Scientist: What surface does this nanobody cover on its target, the PqqD family protein from Tistrella mobilis?

The target is MENVGLITFTTEIRRNKDIIQTYVEDNLLLMNIISGKYFEFDCISAEIWEQISNEITVSDLITELTTRYEENASHLQDDVLEFLGFLAENGLIETNTPAGR

The starting binder is QVQLQESGGGLVQTGGSLRLSCKASGRTSTIKIMAWSRQAPGKQREFVASITVRFGVKYYSGSVKGRFTVSRDNAKETVYLQMNDLKPEDSAVYYCAALRRADGDVDSLDYDYWGRGTQVTVSS

Co-folded model of the target and the binder:
Amino acid sequence: MENVGLITFTTEIRRNKDIIQTYVEDNLLLMNIISGKYFEFDCISAEIWEQISNEITVSDLITELTTRYEENASHLQDDVLEFLGFLAENGLIETNTPAGR
Amino acid sequence: QVQLQESGGGLVQTGGSLRLSCKASGRTSTIKIMAWSRQAPGKQREFVASITVRFGVKYYSGSVKGRFTVSRDNAKETVYLQMNDLKPEDSAVYYCAALRRADGDVDSLDYDYWGRGTQVTVSS
Repeated sequence: MENVGLITFTTEIRRNKDIIQTYVEDNLLLMNIISGKYFEFDCISAEIWEQISNEITVSDLITELTTRYEENASHLQDDVLEFLGFLAENGLIETNTPAGR
Repeated sequence: QVQLQESGGGLVQTGGSLRLSCKASGRTSTIKIMAWSRQAPGKQREFVASITVRFGVKYYSGSVKGRFTVSRDNAKETVYLQMNDLKPEDSAVYYCAALRRADGDVDSLDYDYWGRGTQVTVSS
């Protein structure tokens, strides 16, 4: 059973296996080879994508980004959770939230 | 409530360029995705391009990929559509749209707010 739409700090995230990527000029291009959708990431979004190169928990991702950007953690947390929801909904990442039985 | 105002449309020759702007006003802090769609006479409205507000992820329809670029100026609450190498098939009313949900399907036309549109006409 998947926990659709729910991403928490303990959620494990990883890149969808069907994504290919390349740089064109200064932008990272991602394409889902199943859906044919392609996305263009710039500096900040590309850095977040690099942090997801290996499976990572949301909490660890936020810790890394907070350190890198010296931003207030609470504001960054909300923005990152929102962004991960976008990535998941559009097939760029997969999520696994530990079951809370 | 959010209002969207497009500008920059007009008449241009095949192969030419235009830059559309869309200024958002009102309760803009709720906007998560801004997008462009278009509708030619007698055709259904179709998605053109979108950009996420916080992290700037861009998505394009296949028909405009490589020719159009979407961008956003967060300080001005304005999204742009740079249209290069225009073709007669690009002639349409172009609409700006905004979505309050970050997790929406990018190529859906289910947006919360729509502008009034701006006409782009590409002469052969």

Colleague: It covers a hydrophobic patch between helices and a neighbouring strand, rimmed by charged residues. All structures and binding effects here are computed, not measured. Nanobody numbering is sequential, and each step alters the parent sequence, the best design so far.

Scientist: How does F to Y at position 55 with A to K at position 102 compare with the parent sequence?

Colleague: It is predicted to fall far short, with no reliable pose. The binder's F55, in CDR2, sits among target I44, I48, V80 and F83, where a hydroxyl may be unwelcome. Its A102, in CDR3, rests on target E82.

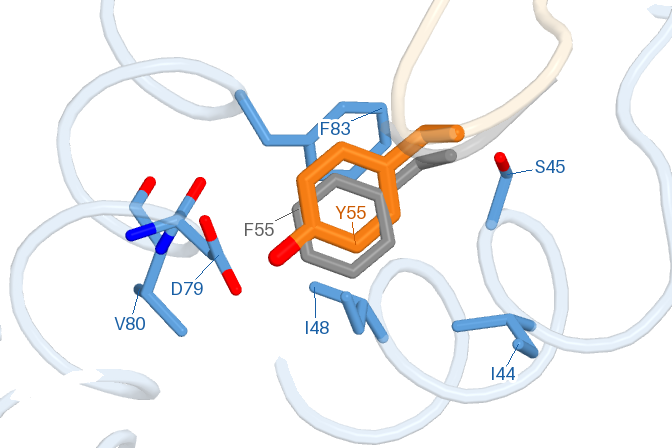
F to Y at position 55 near I44, I48 and F83, with the old side chain gray, the new orange and target residues blue. These views use one predicted model apiece and draw its polar contacts as dashes; some don't hold up in repeat predictions, and the text doesn't count them.

Scientist: Will V to R at position 106 and D to G at position 107 strengthen binding?

Colleague: No, predicted binding is much weaker, and the pose is uncertain. The swaps put charge against target F39 and F86 and remove a salt bridge to target K37; either could hurt.

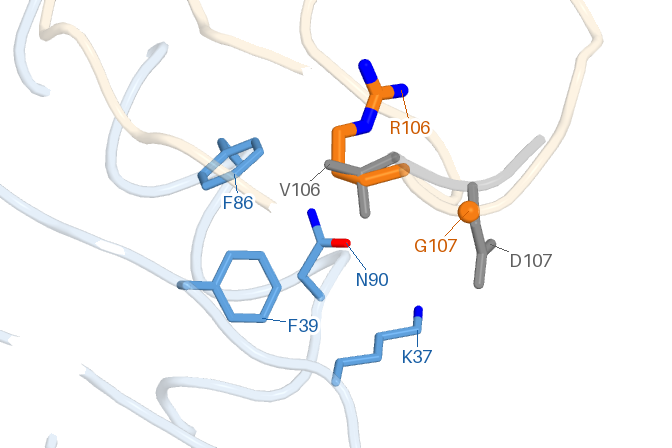
V to R at position 106 and D to G at position 107, near K37, F39 and F86.

Scientist: How do F to W at position 55 and Y to Q at position 59 look?

Colleague: Poor; modelled binding deteriorates. Tryptophan adds hydrogen bonds but loses target V80. Glutamine keeps target F39 but leaves K37 and Y38, so lost packing may outweigh the gains.

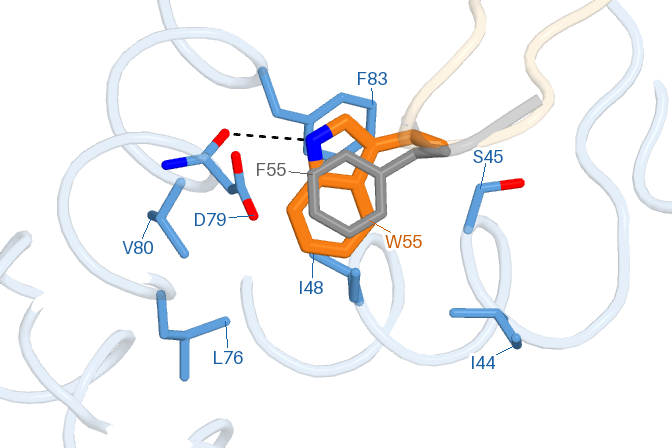
F to W at position 55, near I44, S45 and V80.

Scientist: Are F to E at position 55 and A to I at position 102 likely to be harmful?

Colleague: Yes, very harmful in the prediction, which finds no dependable pose. Burying a carboxylate in the hydrophobic pocket is a plausible cause, though isoleucine may contribute.

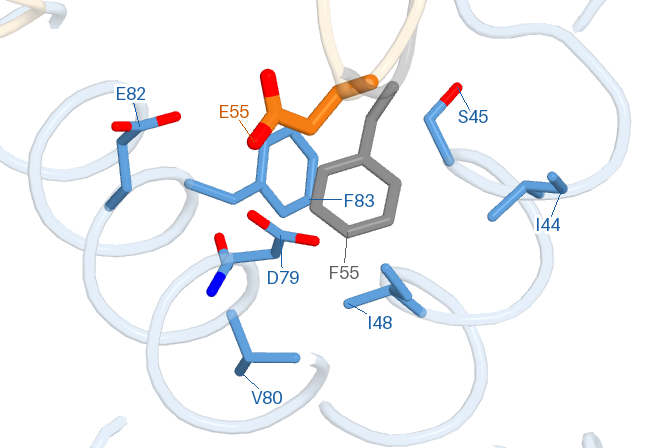
F to E at position 55, laid onto the earlier pose near I44, I48 and F83.

Scientist: Is binding better or worse with R to I at position 54, K to R at position 58 and A to E at position 102?

Colleague: Better, the prediction says, and all carry forward. I54 gives up salt bridges but still lies against target D79. R58 adds salt bridges to target E40 and D42 and a hydrogen bond to N27, perhaps offsetting E102's repulsion from target E82.

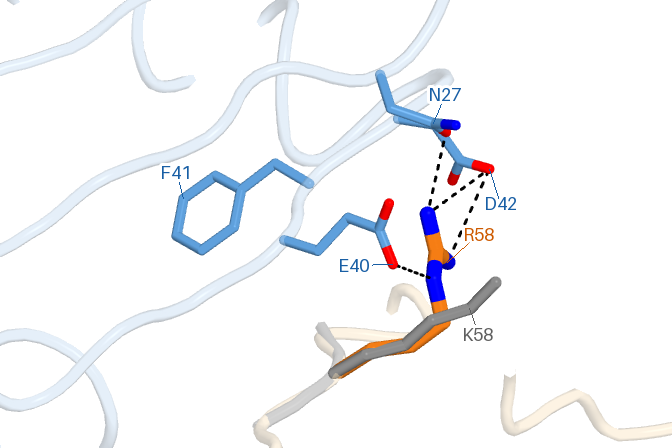
K to R at position 58, near N27, E40 and D42.

Scientist: What follows from R to N at position 58 and D to L at position 105?

Colleague: Predicted binding weakens. Asparagine still hydrogen bonds to target E40 but forms no salt bridges, and leucine cannot pair with target K37. Either loss could matter.

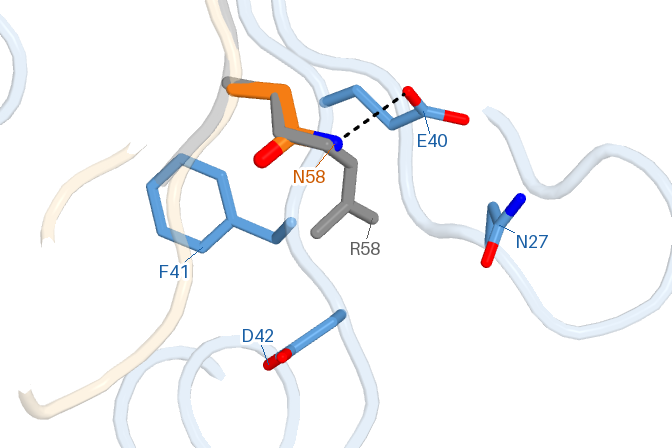
R to N at position 58, near E40 and D42.

Scientist: How does D to Y at position 103 with V to N at position 106 compare?

Colleague: It falls short in the model. Tyrosine settles against target G85, but polar asparagine leaves target F39 and only grazes F86, suggesting that this patch prefers valine's nonpolar surface.

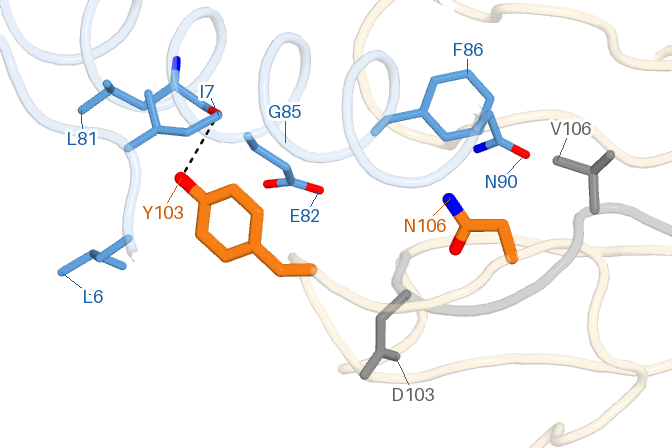
D to Y at position 103 and V to N at position 106, near G85, F86 and N90.

Scientist: Will I to V at position 54, R to P at position 58 and V to S at position 106 tighten binding?

Colleague: No, it is predicted to be far weaker, without a trustworthy pose. Proline lacks the amide hydrogen for backbone pairing with target E40, and the other swaps shrink hydrophobic contacts, so blame may be shared.

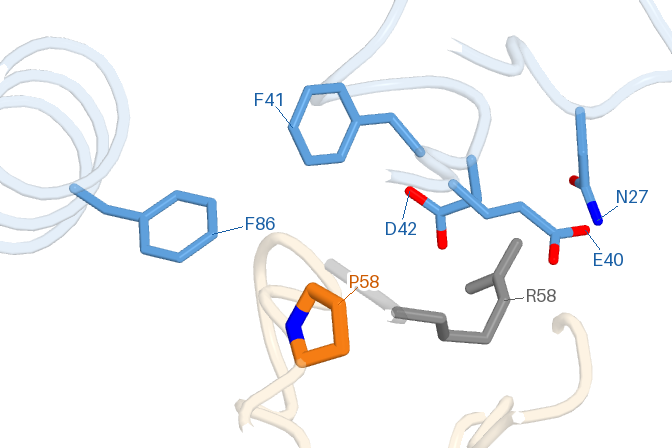
R to P at position 58, near E40 and F41.

Scientist: How do E to A at position 102 and G to L at position 104 look?

Colleague: Promising: computed binding improves, and both join the parent sequence. Alanine touches target E82 without the charge repulsion, a plausible benefit. Leucine, like glycine, only brushes target E89 and N90.

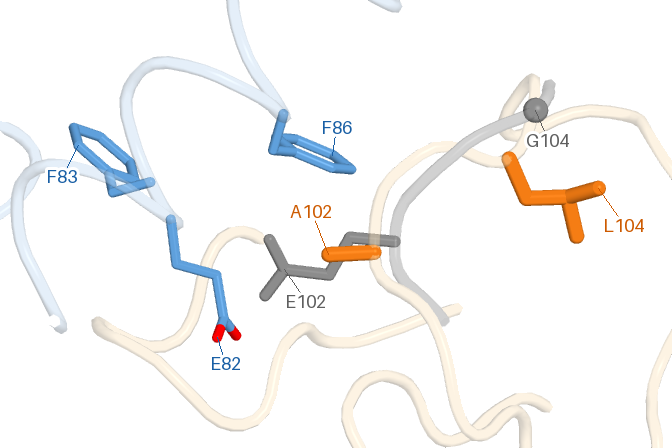
E to A at position 102 and G to L at position 104, with E82 and F86.

Scientist: Are K to R at position 32 and R to V at position 58 likely to hurt?

Colleague: No, they are predicted neutral, and the parent sequence stays. In CDR1, R32 keeps the salt bridge to target E82. V58 retains only backbone pairing with target E40, so arginine's extra contacts appear dispensable here.

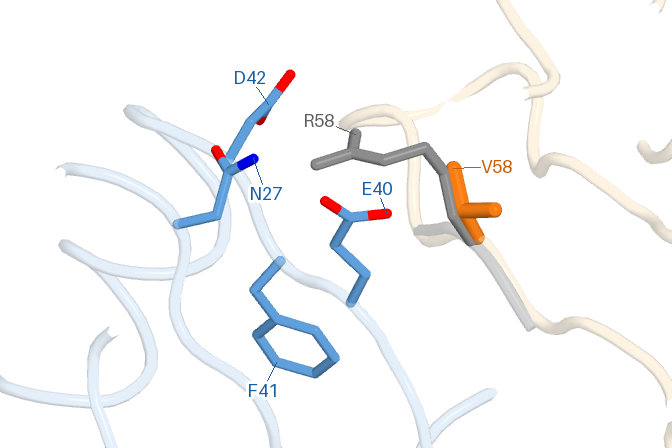
R to V at position 58, near E40 and D42.

Scientist: Better or worse with A to Q at position 102 and D to Y at position 107?

Colleague: Worse, by prediction. Glutamine reaches target F86 while the binder's I33 loses it, possibly through crowding. Tyrosine removes a negative charge near target K37.

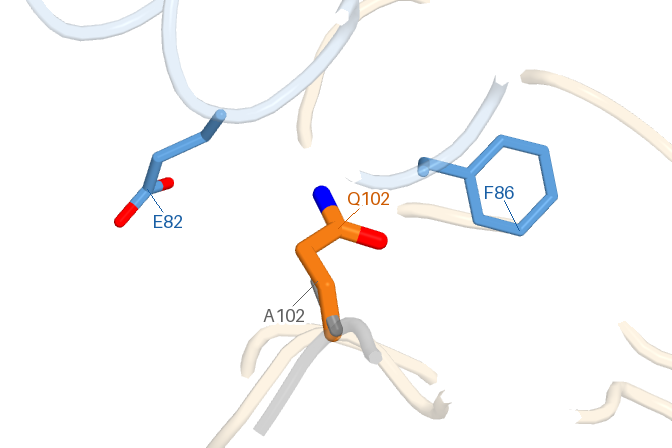
A to Q at position 102, near E82 and F86.

Scientist: What do Y to L at position 59 and D to P at position 103 do?

Colleague: Modelled binding weakens. Leucine retains target K37, Y38 and F39, and proline meets F86. However, the binder's I33, F55 and R58 lose contacts, hinting at a shifted fit.

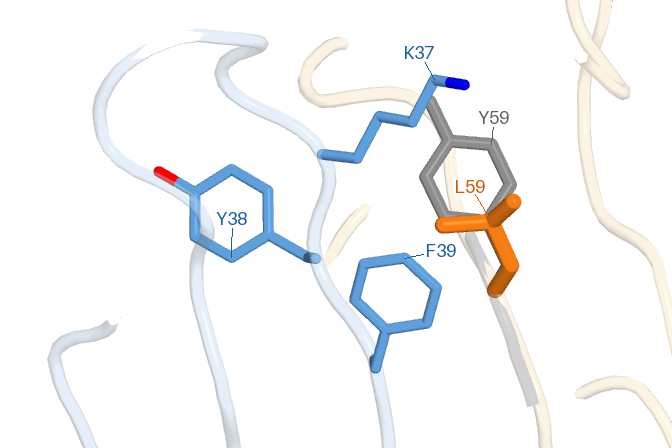
Y to L at position 59, near K37, Y38 and F39.

Scientist: How does R to K at position 58 with D to Y at position 107 compare?

Colleague: It falls far short in the prediction. Lysine loses the salt bridges to target E40 and D42, though valine managed without them. Tyrosine leans on target K37 while the binder's V106 loses K37 and F39, which may matter more.

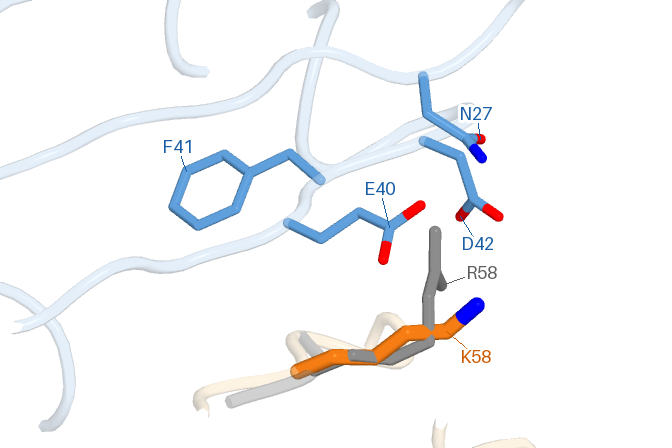
R to K at position 58, near N27, E40 and D42.

Scientist: Will T to W at position 52 and L to K at position 104 engage the target more strongly?

Colleague: No, much less strongly in the model. Threonine touches target F86; tryptophan also spreads onto E82 and F83, perhaps crowding out the binder's I54 and V57, which lose contacts. Lysine makes only glancing contact.

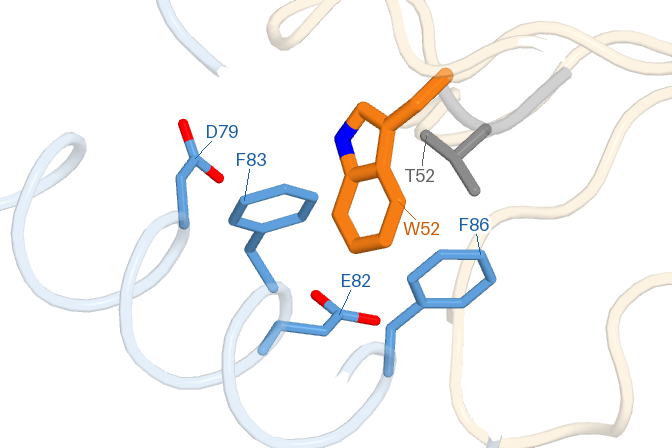
T to W at position 52, near E82, F83 and F86.

Scientist: How do F to A at position 55 and Y to F at position 59 look?

Colleague: Very poor; predicted binding deteriorates sharply and no clear pose emerges. Alanine presumably leaves the pocket empty, a bigger change than losing tyrosine's hydroxyl.

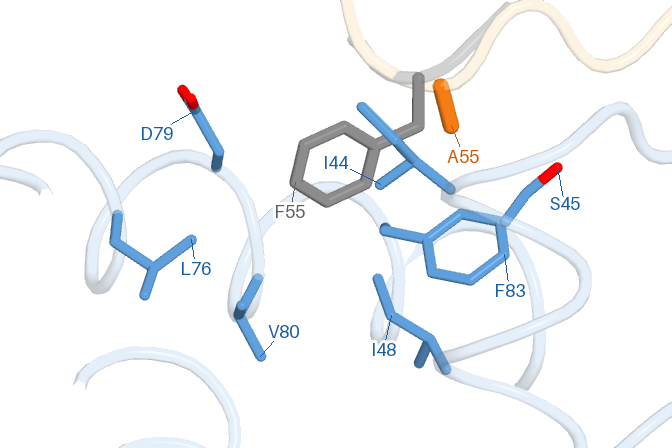
F to A at position 55, near I44, I48 and F83.

Scientist: Are T to S at position 52 and I to A at position 54 likely to be harmful?

Colleague: Yes, the predicted harm is large. Serine loses target F86, and alanine trades target D79 and E82 for F83. Both seem too small to preserve the packing.

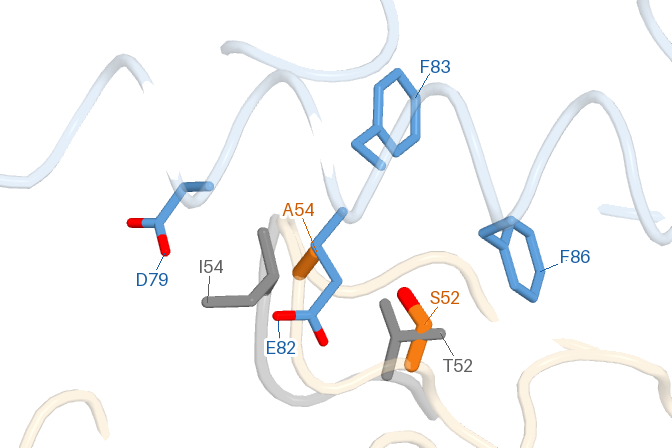
T to S at position 52 and I to A at position 54, near D79, E82 and F86.

Scientist: Better or worse with F to L at position 55 and L to M at position 104?

Colleague: Worse, the model says. Leucine keeps target I44, I48 and F83 but loses S45, D79 and V80, apparently underfilling the pocket. Methionine's backbone hydrogen bonds to target N90.

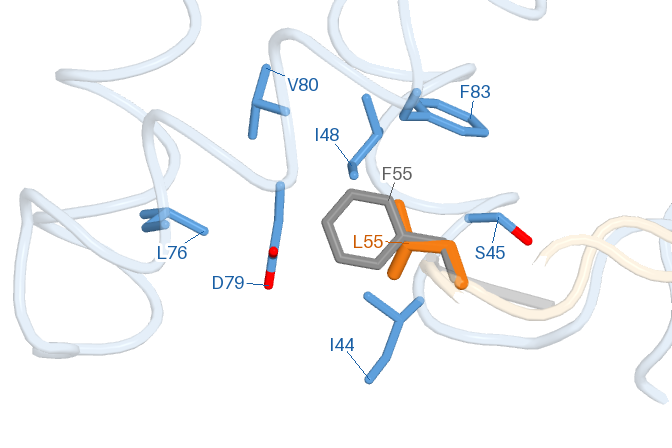
F to L at position 55, near I44, V80 and F83.

Scientist: What follows from G to R at position 56 and D to K at position 105?

Colleague: Predicted binding strengthens, and both are kept. Where glycine skimmed target E40, arginine forms a salt bridge with D42. Position 105 switches partners from target K37 to E89. Both suit the acidic rim, though their shares are unresolved.

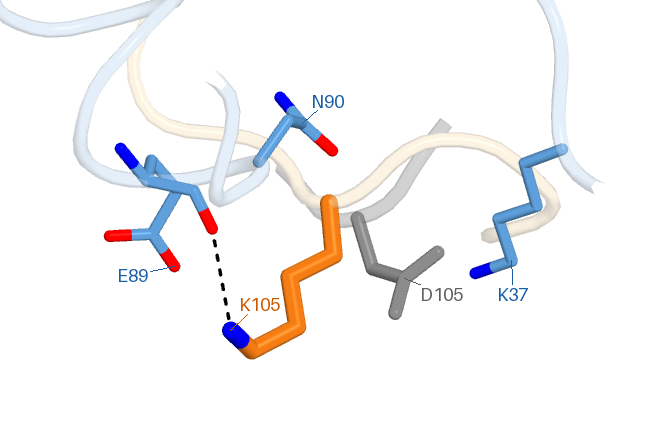
D to K at position 105, near K37 and E89.

Scientist: How does F to E at position 55 with Y to F at position 59 compare?

Colleague: It is predicted to fall far short. Glutamate keeps target F83 and the backbone bond to S45 but abandons the remaining pocket, probably too nonpolar for it. Phenylalanine loses target Y38.

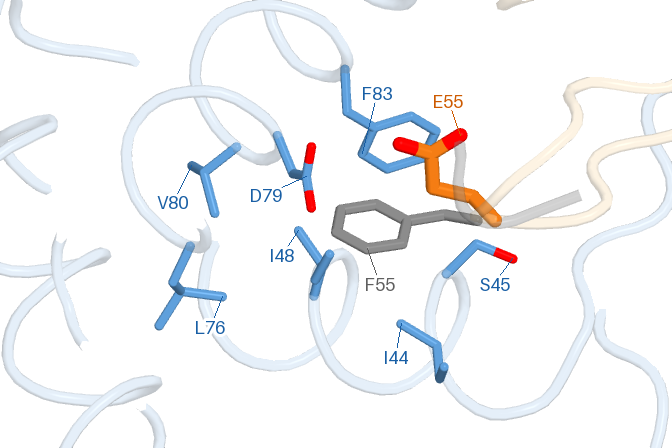
F to E at position 55, near S45, I48 and F83.

Scientist: Which design is best overall?

Colleague: The one carrying I54, R56, R58, L104 and K105, predicted to bind far better than the start, with a confident interface.

Its sequence is QVQLQESGGGLVQTGGSLRLSCKASGRTSTIKIMAWSRQAPGKQREFVASITVIFRVRYYSGSVKGRFTVSRDNAKETVYLQMNDLKPEDSAVYYCAALRRADLKVDSLDYDYWGRGTQVTVSS

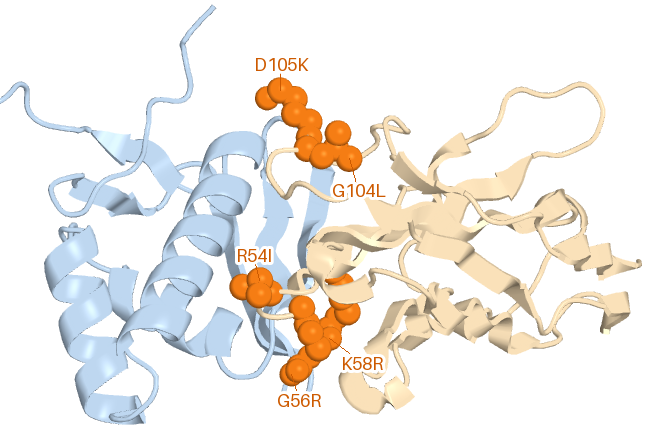
The final complex, target pale blue and binder pale orange, with side chains differing from the start as orange spheres.

Scientist: What does this target want from a binder?

Colleague: The predictions favor phenylalanine at binder position 55 in the hydrophobic pocket, valines at 57 and 106 against target F86, and tyrosine at 59 along the strand. They favor threonine at 52, isoleucine at 54, alanine at 102 and a backbone at 58 that pairs with target E40. Positive side chains at 32, 56, 58 and 105 suit the acidic rim, while aspartate at 107 complements target K37. Because swaps came in groups, these preferences are inferences. The predictions argue against resizing or charging 55, making 106 polar, resizing 52 and putting proline at 58.